Scientist: The target is a bacterial PadR N-terminal domain-containing transcription regulator: MEPCILLLLSKGPSHGYGLLDDLEKQCGETPDVGNLYRTLRRMEKDGWVSSNWGTGENGPKKRVYELTDDGKEFLHSWAGGLEKNKELIDRFLEGFKKQFGREGDK

The starting minibinder has 67 residues: SKYMRKHMREARRKLREVDSFIRRHRLGGAARAFLSYLRRRLREAKDNNDILAVASLALFFLKIASQ

Folding the sequences together gives this model.
């Protein structure tokens, strides 16, 4: 959930309901609303995101979240970690193909 | 560094979540071996990318195992 929250906020500020919807539509995640807000609070305490009240003073107040500079670095570290894992998978599959890939003839 | 400690704290939290999941669902030796592998990689991590490579594997395990 955290990497996807960082990625979504890199596109611009969002309120909690917007993030919930985007996590489902863009990331295929269906988090519990309570778990989402607990995660956002933890991420804010750790300095990855920040929030303010009252974007557009129309209607009920909404807390708007945005990515901090530390949060941008955190997002890049997640992407770097995923890239390292992809490299390991690719090396394995390349070895598999060398052993079995076109030798299926009997 | 300050950023490396914060990344390490996040990765350790994810490994605790994996450990708790394994114990709660009484998963076998293959799952325990995977956790041991992640712990070893975290001890050997040299940068934030290494740290979060471990965290992302833990996150992937938790996502799939919860389906």

Where do they meet?

Colleague: Binder helices 1 and 3 lie against a target surface with aromatic W48, F74 and W78, acidic E2, D46 and D70, and basic R42 and K84. Every structure and outcome here is computed; none comes from measurement.

Scientist: With the start as the current lead, what does L52→Q do?

Colleague: It ranks about the same. On helix 3, glutamine keeps leucine's packing against target F74, S77 and W78, adding hydrogen bonds to S77 and the F74 backbone. Losses elsewhere, including binder D47's salt bridge to target K84, may offset that. Only improvements carry forward, so leucine stays.

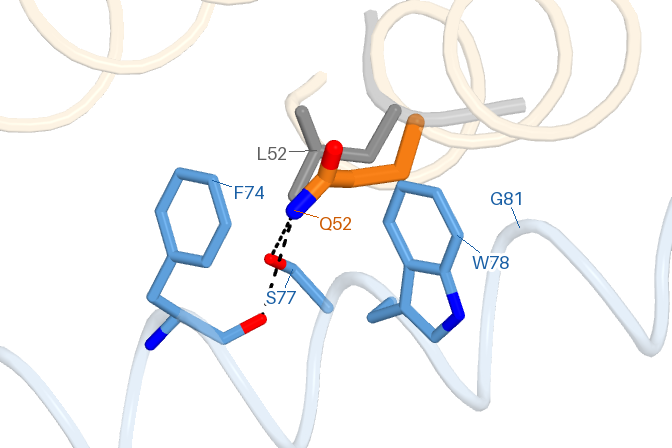
L52→Q, with the old side chain gray, the new one orange, and target F74, S77, W78 and G81 blue. Here and below, any dashes link polar atoms that lie close in one sampled model; the description keeps to bonds found in a majority of the models.

Scientist: And L57→H, further along that helix?

Colleague: The ranking holds steady. Leucine rests against target N85 while histidine only grazes it, suggesting that this packing matters little.

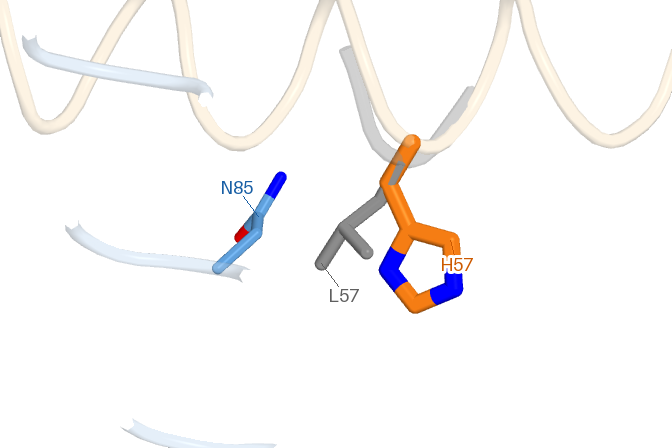
L57→H beside target N85.

Scientist: What about A53→P?

Colleague: It ranks far worse. Alanine sits against target G81, and its backbone hydrogen-bonds to N85. The mutant cannot be placed reliably; proline, lacking an amide hydrogen, may distort helix 3 at this close approach.

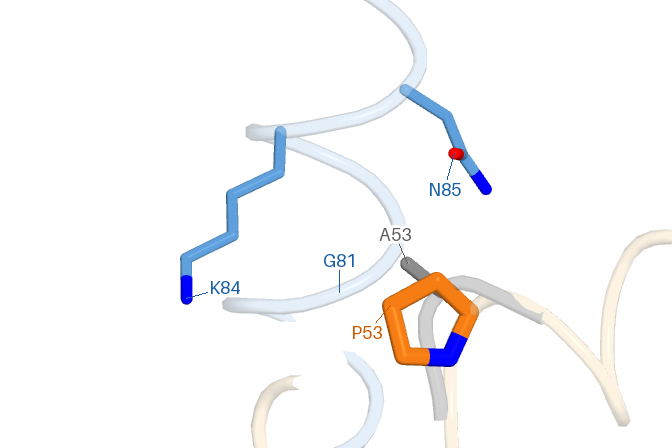
A53→P with target G81, K84 and N85.

Scientist: How does Y3→S + A53→I fare?

Colleague: The pair is predicted to destabilize the complex greatly, leaving its arrangement uncertain. On helix 1, Y3 hydrogen-bonds to target D70 and lies against D70 and E73. Serine may be too short for that, or branched isoleucine may crowd target G81; this round cannot separate them.

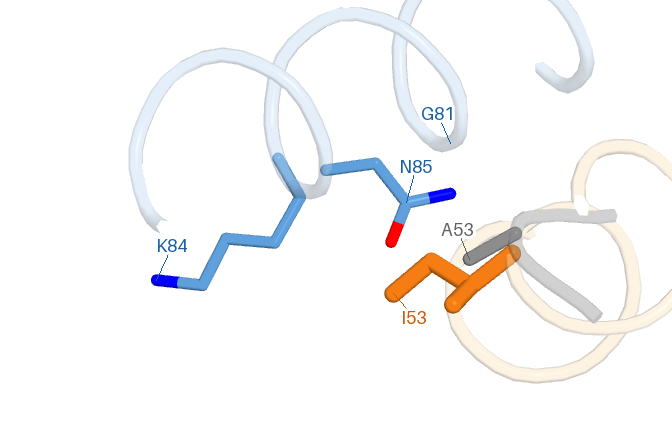
A53→I with target G81, K84 and N85.

Scientist: And K14→V + N49→D?

Colleague: No real change. Valine gives up a helix 1 salt bridge to target E2, while aspartate on helix 3 touches target G80 and K84 as asparagine does. The bridge seems dispensable, unless the mutations offset each other.

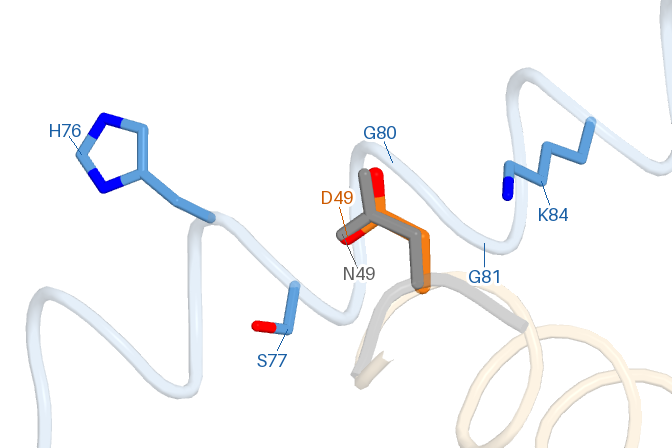
N49→D with target H76, S77, G80, G81 and K84.

Scientist: What does N48→G do?

Colleague: It ranks level with the current lead. Either residue at this helix 3 position merely brushes target S77, so there is probably little to lose.

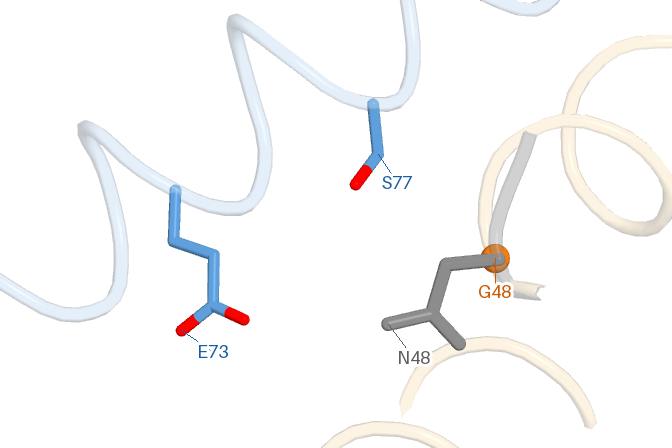
N48→G near target E73 and S77.

Scientist: How about Y3→K + A55→L?

Colleague: That ranks far worse, with no dependable model of the complex. Lysine might suit acidic target D70 and E73, but it removes the ring lying against them. On helix 3, leucine may be too bulky where alanine meets target W78. Either could be responsible.

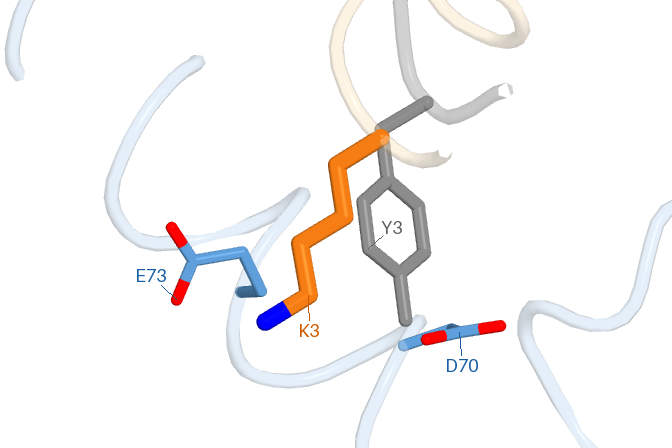
Y3→K with target D70 and E73.

Scientist: And R13→T + D47→E?

Colleague: Strong destabilization is predicted, and the binder's placement becomes unclear. R13 on helix 1 forms a salt bridge with target E2 and leans on R42 despite their like charges; loop residue D47 pairs with target K84. Threonine loses charge and reach while glutamate keeps its predecessor's charge, but neither mutation is isolated.

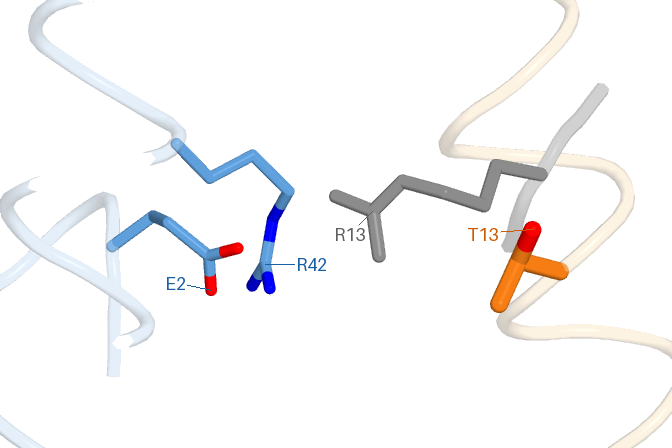
R13→T with target E2 and R42.

Scientist: What happens with R9→E?

Colleague: The ranking is essentially unchanged. Reversing this helix 1 charge removes a salt bridge to target D46, and glutamate finds no lasting partner. That bridge apparently contributes little.

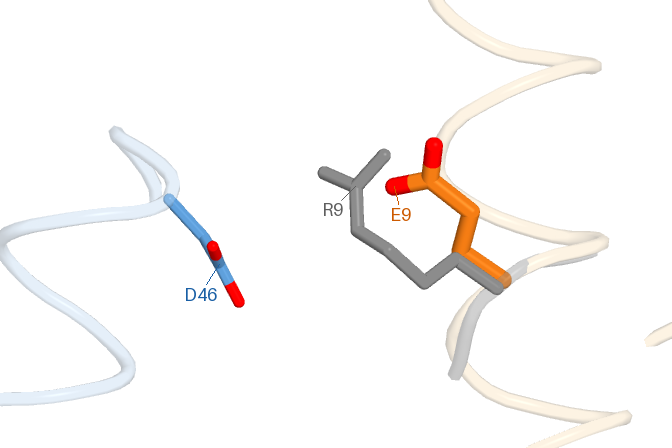
R9→E near target D46.

Scientist: And I64→L?

Colleague: It makes no appreciable difference, which fits a position late in helix 3 where neither side chain consistently reaches the target.

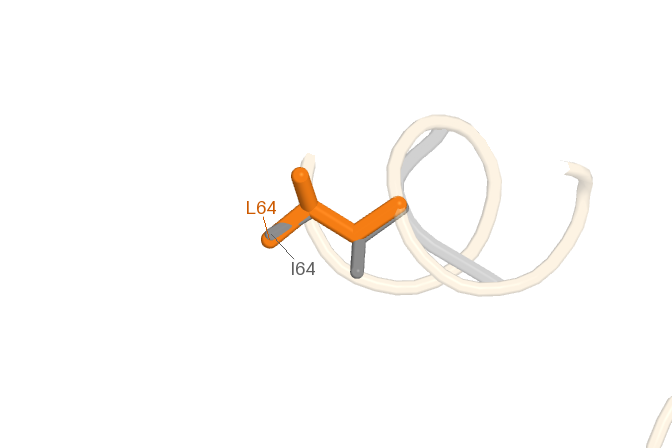
I64→L, with no target residue close enough to draw.

Scientist: What about Y3→F?

Colleague: It ranks about the same. Phenylalanine loses the hydrogen bond to target D70 but still lies against D70 and E73, and also meets W48. The hydroxyl appears optional when the ring remains.

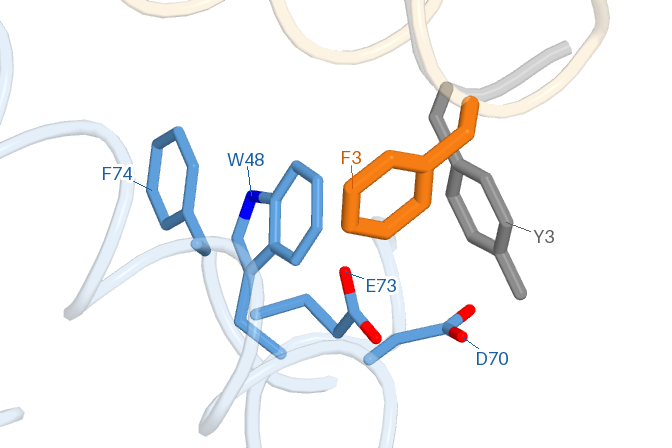
Y3→F with target W48, D70, E73 and F74.

Scientist: Still on the starting sequence, how does N49→D + L59→Y do?

Colleague: It ranks better and becomes the current lead. Position 49 keeps its contacts. On helix 3, tyrosine retains leucine's packing against target P3 and W78, touches M1, and hydrogen-bonds to E29 and the M1 backbone. Binder K63 gains a salt bridge to target E29, and binder H7 switches its hydrogen bond from target S77 to E73. Tyrosine's reach and polar tip offer a plausible explanation, though the gain belongs to the pair.

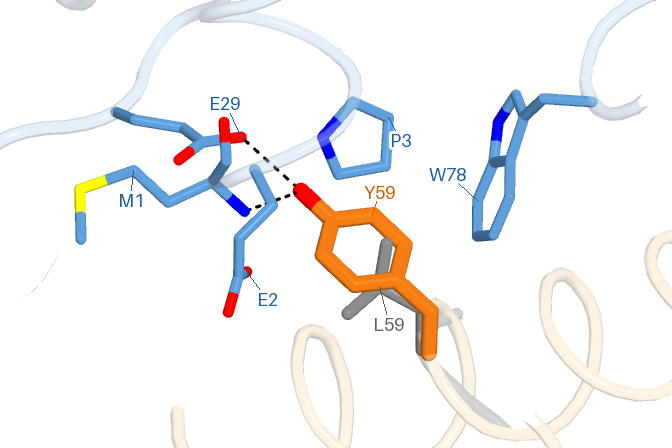
L59→Y with target M1, E2, P3, E29 and W78.

Scientist: What does K2→Y do on that background?

Colleague: It is predicted to stabilize the complex and is kept. At the start of helix 1, lysine's salt bridge to target D70 gives way to a hydrogen bond and packing with the same residue. A rigid ring may cover this spot better than a flexible chain.

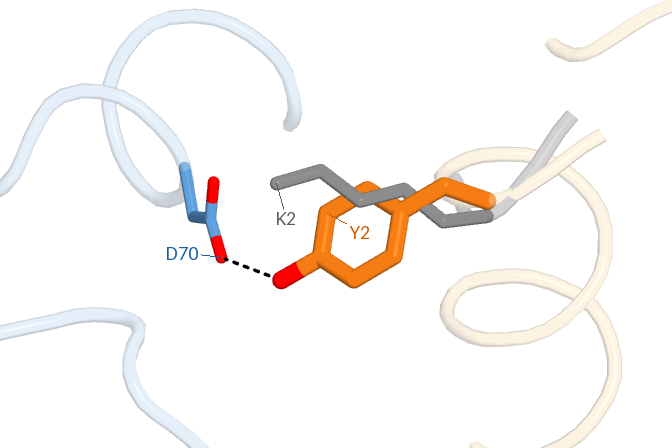
K2→Y beside target D70.

Scientist: And E10→Y?

Colleague: This ranks better and joins the current lead. On helix 1, glutamate touches target F74 and pairs with R42, but sits near acidic E2 and D46. Tyrosine keeps the F74 contact, and both rests against E2 and hydrogen-bonds to it. Relieved repulsion and added packing probably outweigh the lost salt bridge and hydrogen bonds elsewhere, including binder Y59's to target E29.

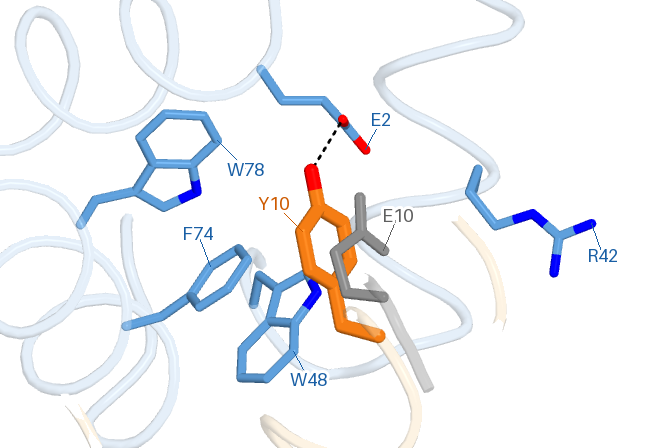
E10→Y with target E2, R42, W48, F74 and W78.

Scientist: How about H7→Y?

Colleague: It ranks worse, so histidine stays. H7, on helix 1, nestles against target W48, E73 and F74. Tyrosine trades E73 for S77, gaining a hydrogen bond, while binder K6 and L52 lose packing against target D70 and W78, respectively. The larger ring may shift the fit, but other contacts form too, so the cause is unclear.

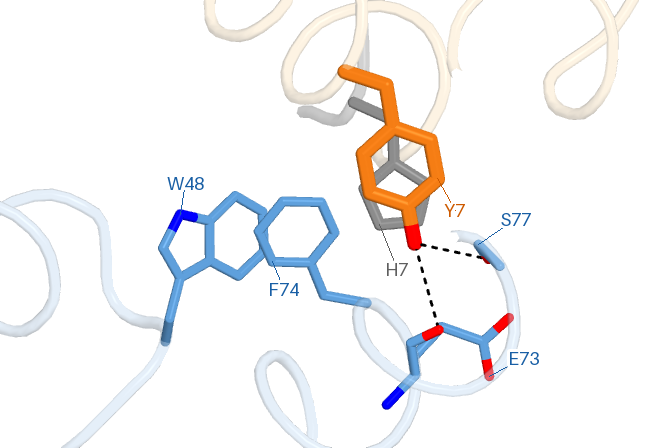
H7→Y with target W48, E73, F74 and S77.

Scientist: And Y10→E + D47→E?

Colleague: Together they are predicted to destabilize the complex, and neither is kept. Position 47 retains its salt bridge to target K84. Glutamate at 10 hydrogen-bonds to target W48, but loses the E2 contacts and puts negative charge near D46. That agrees with the previous result at position 10, though D47→E may contribute.

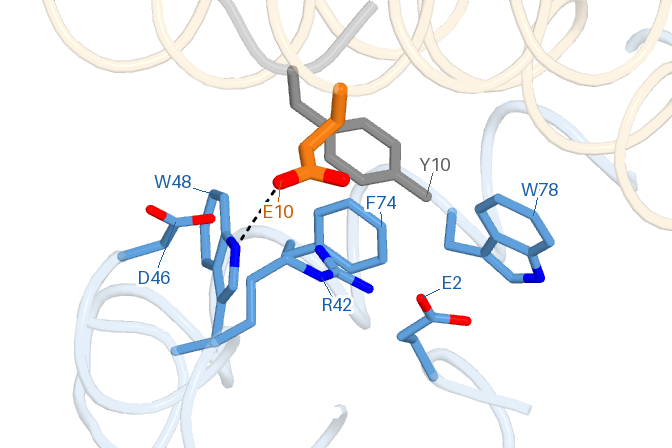
Y10→E with target E2, R42, D46, W48, F74 and W78.

Scientist: Which design is best overall?

Colleague: The one carrying K2→Y + E10→Y + N49→D + L59→Y, which ranks far better than the start: SYYMRKHMRYARRKLREVDSFIRRHRLGGAARAFLSYLRRRLREAKDNDDILAVASLAYFFLKIASQ

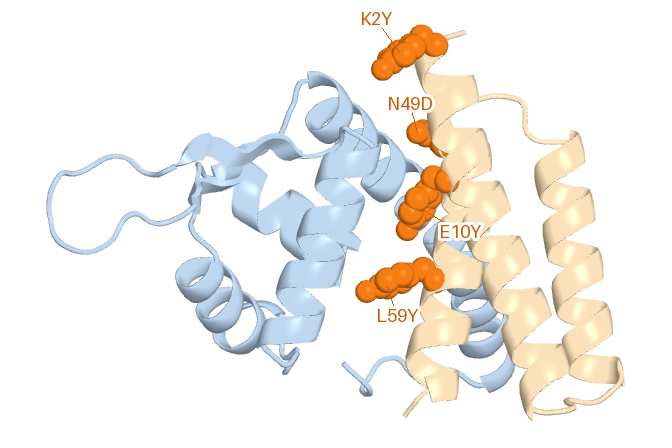
The final complex, with the target pale blue, the binder pale orange, and side chains that differ from the start as orange spheres.

Scientist: So what does this target want from a binder?

Colleague: The predictions favor tyrosines that combine packing with hydrogen bonding: binder position 2 at target D70, 10 at E2 and F74, and probably 59 at M1, P3 and W78, a gain seen alongside N49→D. They also favor histidine over tyrosine at 7, and apparently an aromatic ring at 3 and small alanine at 53. Leucine or glutamine at 52 covers target F74 and W78. In the best model, binder D47 and D50 pair with target K84, and binder K6 and K63 with target D70 and E29, respectively. Positions 9, 48, 57 and 64 tolerate the mutations tried.

The predictions argue against proline at 53 and glutamate at 10. They also suggest caution about removing the ring at 3, enlarging 53 or 55, or replacing R13, although that evidence comes from paired mutations.